# Antibody mutations at the helix and strand surface of an Azospirillum ABM domain

A proline set within a strand marks this site on an ABM domain-containing protein from an unclassified Azospirillum. In the starting antibody Fv, VH gathers around that proline while VL lies against the neighbouring helices. All structures and binding effects described here are computed, and none is measured.

Target: MTIPDIVITATIEAVPGKDAELAQALDTLCAATRREPGCRTFRAMRVRGQPGRFVLWEHFADQEAFDAHLRMEHTRAYFALGLARETTPLRHEPLVA

Starting Fv: VH: QVQLQQSRAELARPGASVKMSCKASGYNFLYFDIQWVKQRPGQALEWIGYIYTGSGDTKNNQKFKDKATLTADKSSSTAYMQLSSLTSDDSAVYYCAREDIINSYWGQGTTLTVSS VL: DIVLTQSPAILSVTPGDSVSLSCRASQSVKIHLHWYQQRSHESPRLLITYGWLLRSGIPSRFSGNGSGTDFTLNINSVETEDFGMYFCQQSSSTPYTFGGGTKLEIK

Predicted starting complex, target first:
Amino acid sequence: MTIPDIVITATIEAVPGKDAELAQALDTLCAATRREPGCRTFRAMRVRGQPGRFVLWEHFADQEAFDAHLRMEHTRAYFALGLARETTPLRHEPLVA
Amino acid sequence: QVQLQQSRAELARPGASVKMSCKASGYNFLYFDIQWVKQRPGQALEWIGYIYTGSGDTKNNQKFKDKATLTADKSSSTAYMQLSSLTSDDSAVYYCAREDIINSYWGQGTTLTVSS
Amino acid sequence: DIVLTQSPAILSVTPGDSVSLSCRASQSVKIHLHWYQQRSHESPRLLITYGWLLRSGIPSRFSGNGSGTDFTLNINSVETEDFGMYFCQQSSSTPYTFGGGTKLEIK
């Protein structure tokens, strides 16, 4: 049985006054997560014109890869910083081609 | 802020049907599933199913396959659950919830009382 | 269906005590175990997702650990607002299921 890819975009809003720290933390998280065997894409972007708001594009090979990501020390460290006041993940189905 | 506003308490007779509503605000209704949960007094929660609000597709607990019908109205950002062939076992509080990978937002619950 | 067994059923404590609540799954749910609090006459509130991830707005005295079949919710220094019901829930496979609950009550 083939397990479908996990494709997520997340909108992340910084705790007020923590924009720069959140950007740095996302940079660190992205660099570490891209080294995970099951990670295909993990990229953070600033929302143009909206300080403190970011979009994170995540692509994992399957559910096992995503579960592994949630167990990683770098993922735990990111959440422990408490720099995001709201994270809204949206799951997608990749288009064919 | 995400809010789910559920319809008011229902009183119904055995054998009837009721339709409850769950109106979403504070987010794009079409992007997130709505789940439905049953709680009888003093008992654990039971998962009824969820609806993909954008497509109308559902995933139901087999226990509720012939009991609960889940629908959604995109234009009013409202999810519905219809319960049919009511018995006293259907007396419970019913919750709708918007859950994503890491968040959970719950309505205030709708109480259904089925009595003769 | 995956059965979640919570213990103890009732936990009577004095404010300031630290407690642990157990949830055991009939088969592995991997990391897909979540903890909810339900105060009297209120909707459930998500405390912990994926066994460990503390949710925004939840006090740091709450923590969770475990994977597979055995999970623990910890409350360090119980406060009066913490009394109520606690449920675990798995989302590893459908139908999603909940545990029977632990009632945390004042001694």

Numbering runs sequentially along each chain. Binder residues carry a VH or VL label, and unlabelled residues belong to the target. Each design is made from the template, the best design so far, and compared with it.

## The strand proline and the facing helices

The first design combines VH D100→E, VH I102→L and VL Y50→H, whose original side chains touch P89, both T87 and P89, and L70, respectively. It is expected to be a much weaker binder. The histidine still meets L70, but both VH replacements only graze the strand, so looser packing there may contribute.

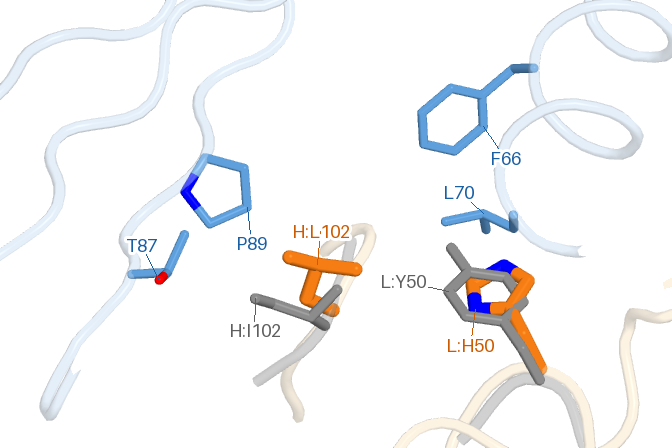
VH I102→L and VL Y50→H near L70, T87 and P89, with old side chains gray, new ones orange and target residues blue. Each close-up shows one of several predicted models, with close polar atoms joined by dashes; the text follows the consensus of the predictions, so the two can differ.

VH F32→W changes a contact with L90, VL I31→R changes one with D67, L70 and R71, and VL S56→E replaces a serine that brushes A84 and R85. A much weaker binder is expected. The Fv cannot be placed reliably, perhaps because larger side chains crowd the interface.

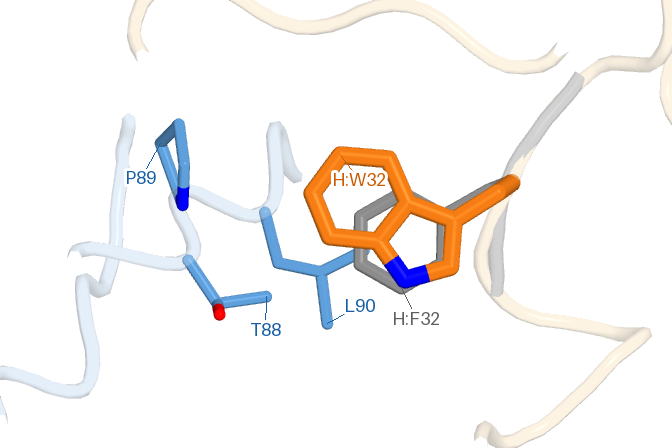
VH F32→W, overlaid on the template's pose, beside T88, P89 and L90.

Next come VH D100→S, VH I101→Y, VH I102→F and VL L53→K. All three original VH residues touch P89, with VH I101 also reaching I8 and F66, while VL L53 rests on F79. This design is expected to bind much more weakly. Its binding position is uncertain, though two aromatic rings may be too bulky around P89. The starting Fv remains the template.

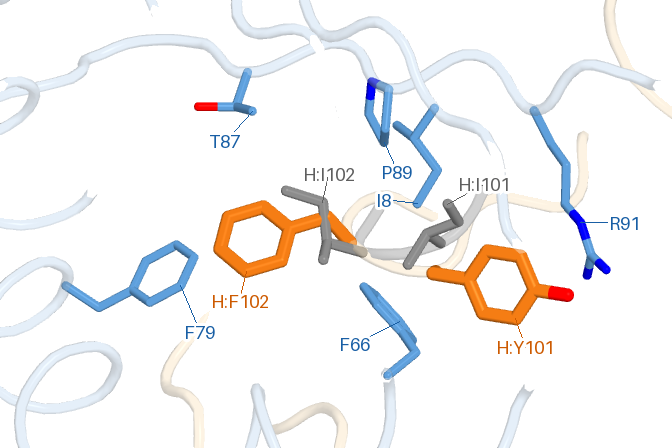
VH I101→Y and VH I102→F, overlaid on the template's pose, near I8, F66, T87 and P89.

## The helical face and the strand's arginine

VH F32→Y and VH E99→V accompany VL W52→E. The phenylalanine touches L90, VH E99 has no lasting target contact, and the tryptophan lies against L70, R76 and F79 while hydrogen bonding to the L70 backbone. The result is expected to be a stronger binder and becomes the template. VL E52 forms salt bridges with R71 and R76, VH Y32 hydrogen bonds to the P89 backbone, and VH Y105 gains a hydrogen bond to E86. These polar contacts may help, but no mutation is isolated.

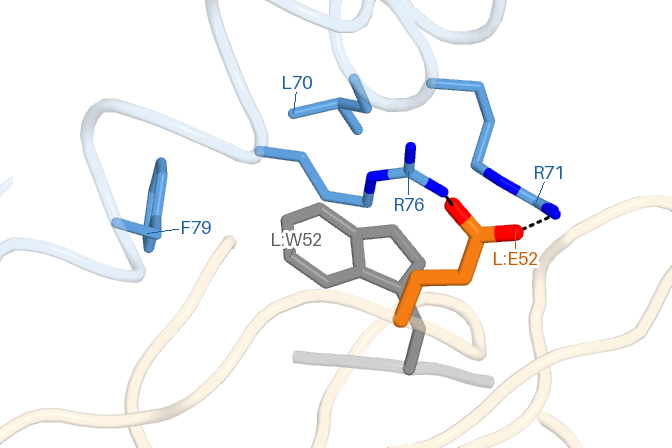
VL W52→E among L70, R71, R76 and F79.

The following design carries VH Y31→S, VH N103→A, VL L53→W and VL R55→Y. In the template, VH Y31 touches L90, VH N103 hydrogen bonds to the T87 backbone, VL L53 meets L70, R76 and F79, and VL R55 skims F79. The prediction is a much weaker binder, with no dependable placement. Alanine cannot make the asparagine's side-chain hydrogen bond, which is one possible cause.

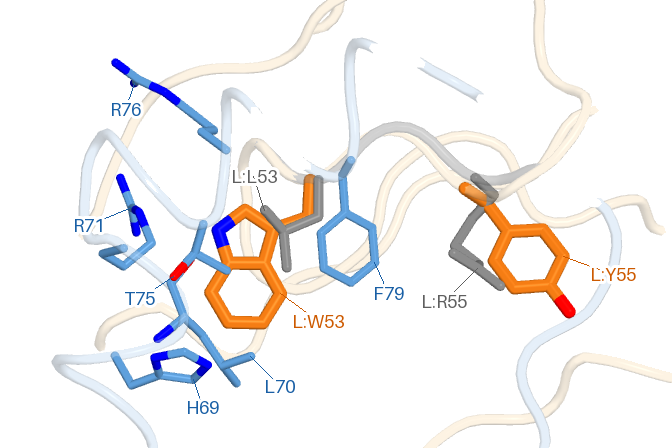
VL L53→W and VL R55→Y, overlaid on the template's pose, near L70, R76 and F79.

VH N28→T, VH Y31→D, VH I101→D and VH I102→L are tried together. The asparagine has no steady partner, the tyrosine touches L90, VH I101 meets I8, F66 and P89, and VH I102 meets F79, T87 and P89. A stronger binder is expected, and all four mutations enter the template. VH D101 gives up I8 and F66 for a salt bridge with R91, VH D31 keeps L90, and VH L102 keeps T87 and P89. VL Y50 also gains a backbone hydrogen bond to R71, while VH Y105 loses its bond to E86. Charge pairing plausibly outweighs the lost hydrophobic contact.

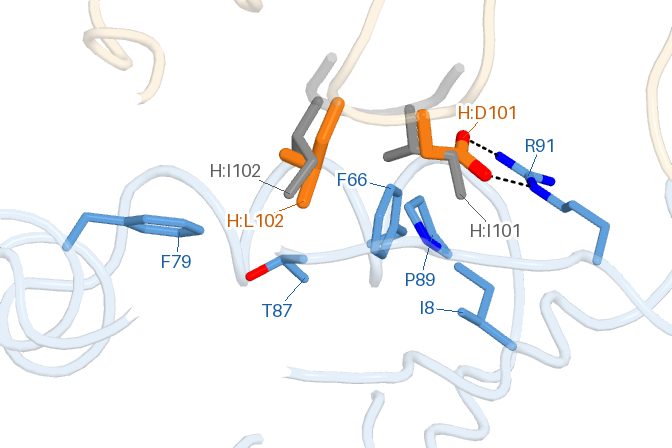
VH I101→D and VH I102→L near I8, F66, T87, P89 and R91.

Two reversions, VH Y32→F and VL E52→W, join VL T94→L. The tyrosine bonds to the P89 backbone, the glutamate pairs with R71 and R76, and the threonine has no regular contact. Predicted binding is about the same, so the template stays. The phenylalanine touches T88 and L90, and the tryptophan recovers R76, F79 and its bond to L70. Its packing may substitute for the salt bridges, which appear dispensable here.

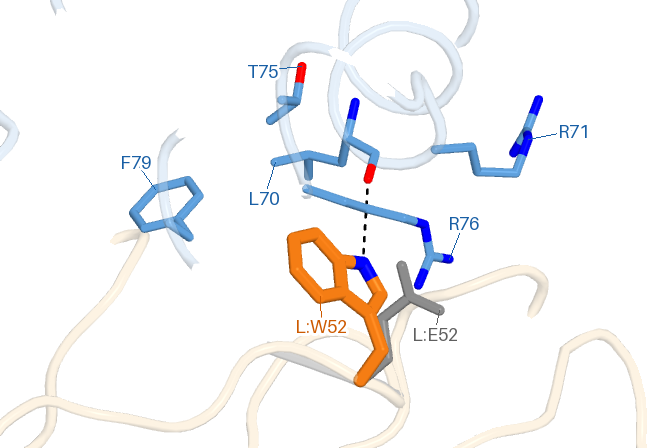
VL E52→W beside L70, R71, R76 and F79.

VH D31→E, VH Y105→L and VL Y50→F alter residues that touch L90, graze E86 and rest on L70, respectively. Together they are expected to make a much weaker binder. VH E31 and VL F50 preserve their predecessors' contacts, while VH L105 loses E86 and VH Y32 no longer packs against P89. These small changes do not readily explain so large a loss.

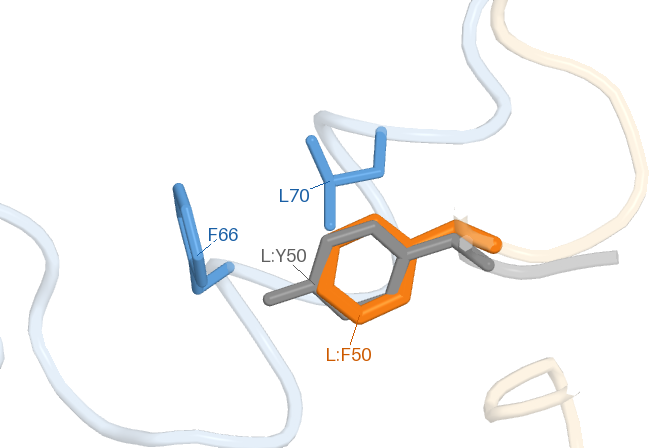
VL Y50→F near F66 and L70.

Another design makes VL K30→R, VL E52→Q and VL L53→G, where the template brushes D67, pairs with R71 and R76, and touches F79. It is expected to be a far weaker binder. The arginine gains a salt bridge with D67, and the glutamine hydrogen bonds to R76 and the L70 backbone, but the glycine makes no steady contact. R71 loses its salt bridge and its backbone hydrogen bonds with VL Y50 and VL G66, suggesting a poorer fit against the helix.

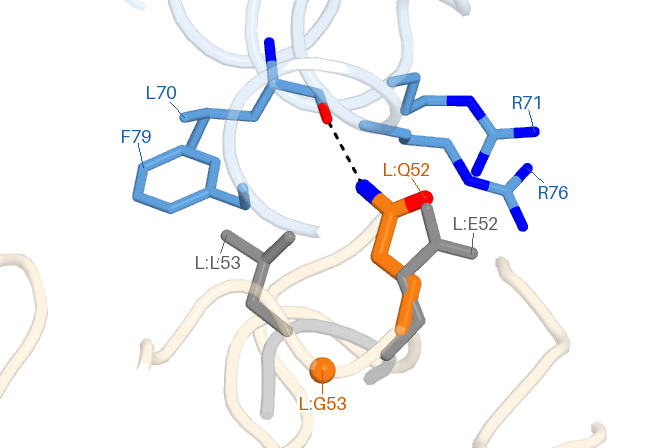
VL E52→Q and VL L53→G among L70, R71, R76 and F79.

## The CDR1 loops and CDR-H3

VH D31→A, VH R98→G and VL I31→T replace a contact with L90, a faint one with T88, and packing across D67, L70 and R71. Much weaker binding is predicted, and no clear complex emerges. Threonine may cover the helix less well, or glycine may loosen the base of CDR-H3.

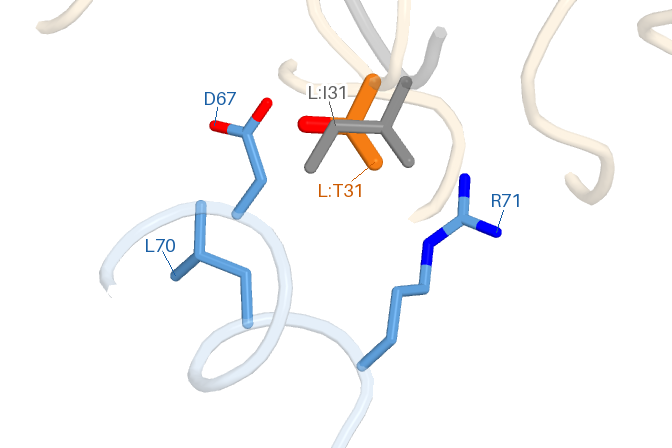
VL I31→T, overlaid on the template's pose, against D67, L70 and R71.

VL I31→T appears again with VH D31→F, VL H32→N and VL S56→E. The isoleucine lies on the helix, the aspartate touches L90, the histidine hydrogen bonds to D67, and the serine skims A84 and R85. This too is expected to be a much weaker binder. Its contacts cannot be assigned, but disturbing two neighbours of D67 could be costly.

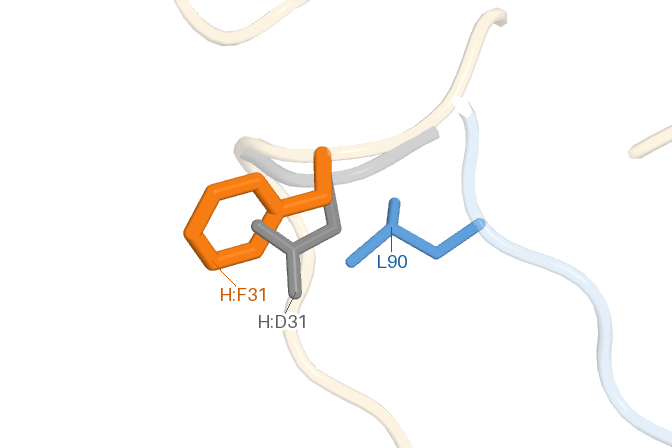
VH D31→F, overlaid on the template's pose, beside L90.

VH D101→I and VL E52→Q change the partners of R91, R71 and R76, while VL I31→S and VL H32→Y change residues lying against D67. The expectation is a far weaker binder, without a trustworthy orientation. Losing both acidic groups while reshaping CDR-L1 probably removes too much at once.

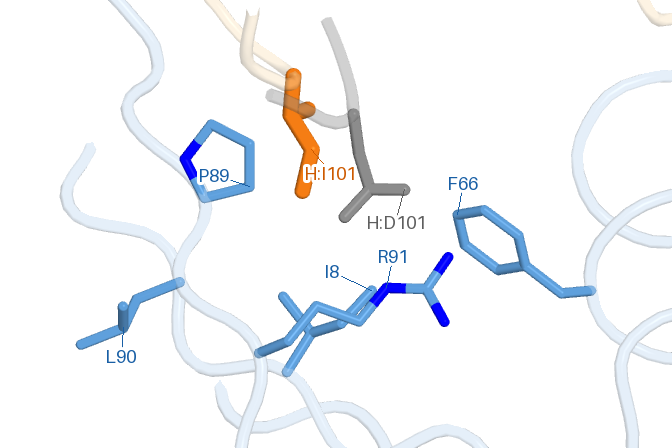
VH D101→I, overlaid on the template's pose, near I8, F66, P89 and R91.

In VH D31→P, VH R98→P and VH D101→W, the outgoing residues touch L90, brush T88 and pair with R91. The design is expected to be a much weaker binder, and its placement is unresolved. Prolines restrict the backbone and may distort the loops, while tryptophan cannot form the salt bridge.

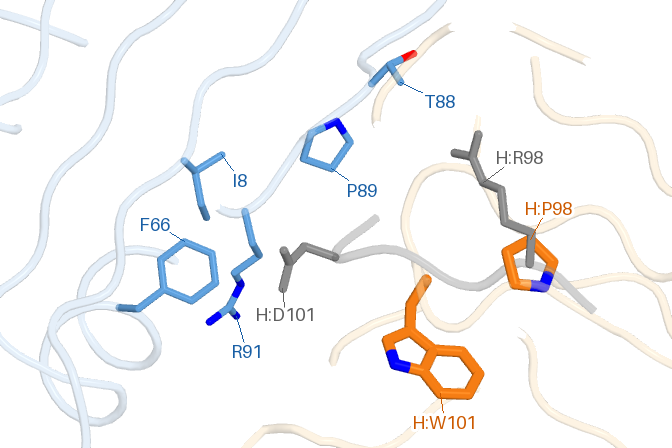
VH D101→W and VH R98→P, overlaid on the template's pose, near T88, P89 and R91.

## CDR-L2 and the strand contacts

VL L53→I changes the residue on F79, alongside VH Y52→E and VL S91→D at positions with no persistent target contact. The combination is expected to be a stronger binder and becomes the template. The isoleucine still touches F79, and neither new acidic residue steadily engages the target, so these contacts leave the gain unexplained.

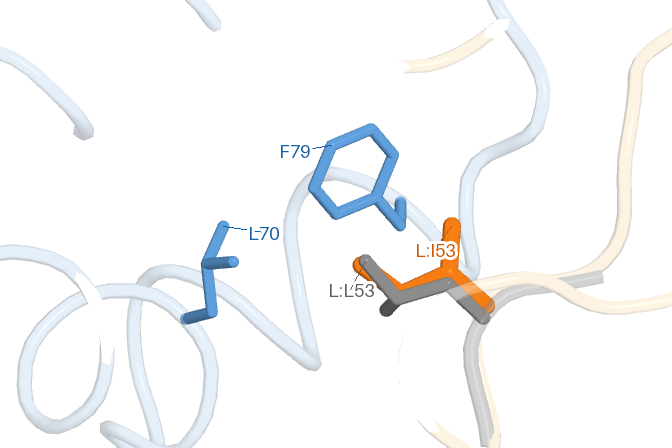
VL L53→I beside L70 and F79.

VH D101→R and VL E52→I replace the two acids paired with target arginines, and VL I31→V shortens the side chain on D67, L70 and R71. A much weaker binder is expected, with no reliable arrangement of the complex. Repulsion between VH R101 and the target's R91 is a plausible contributor.

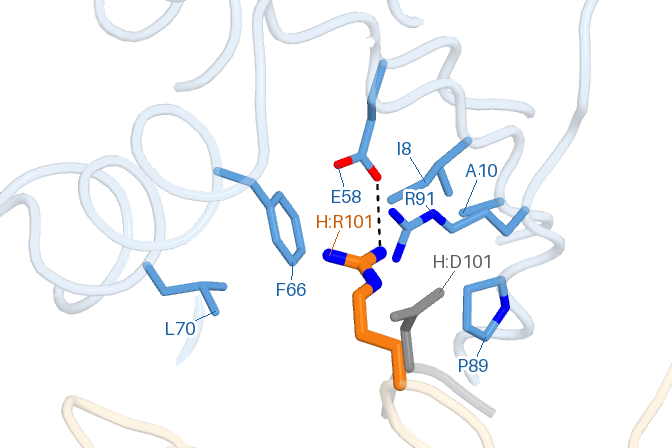
VH D101→R near I8, E58, F66, P89 and R91.

VH Y32→F, VL Y50→K and VL S56→Q affect a hydrogen bond to the P89 backbone, packing against L70, and hydrogen bonds that the serine now makes to the A84 and R85 backbone. The design is expected to be a comparable binder and is not carried forward. Those hydrogen bonds disappear, but VH F32 touches L90, VL Q56 touches R85, and VL K50 keeps both L70 and the backbone bond to R71. The retained contacts apparently suffice.

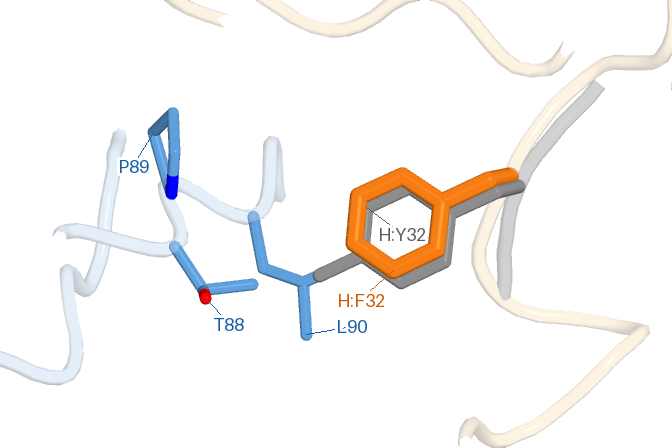
VH Y32→F beside T88, P89 and L90.

## The whole interface

The best design overall is the template carrying VH N28→T, Y31→D, F32→Y, Y52→E, E99→V, I101→D and I102→L, with VL W52→E, L53→I and S91→D. It is expected to be a much stronger binder than the starting Fv, and its interface is modelled with confidence.

Final Fv: VH: QVQLQQSRAELARPGASVKMSCKASGYTFLDYDIQWVKQRPGQALEWIGYIETGSGDTKNNQKFKDKATLTADKSSSTAYMQLSSLTSDDSAVYYCARVDDLNSYWGQGTTLTVSS VL: DIVLTQSPAILSVTPGDSVSLSCRASQSVKIHLHWYQQRSHESPRLLITYGEILRSGIPSRFSGNGSGTDFTLNINSVETEDFGMYFCQQDSSTPYTFGGGTKLEIK

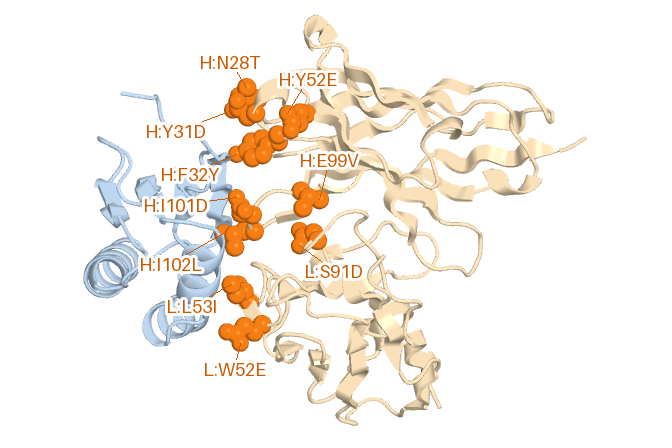
The final complex, with the target pale blue, the binder pale orange and side chains that differ from the start as orange spheres.

Along the strand, the predictions favor compact residues around P89: aspartate at VH 100, an aspartate at VH 101 facing R91, an aliphatic side chain at VH 102, and asparagine at VH 103 to bond with the T87 backbone. Either tyrosine or phenylalanine at VH 32 covers L90.

On the helices, they favor isoleucine at VL 31, histidine at VL 32 beside D67, and isoleucine or leucine at VL 53 against F79. VL 52 accommodates glutamate paired with R71 and R76, or tryptophan lying against R76 and F79. VL 50 can cover L70 with tyrosine or lysine.

The predictions disfavor designs with aromatic or positive residues at VH 101, glycine or proline at VH 98, or any of the tested replacements for VL I31. Because every design changes several residues, these preferences are inferred from combinations.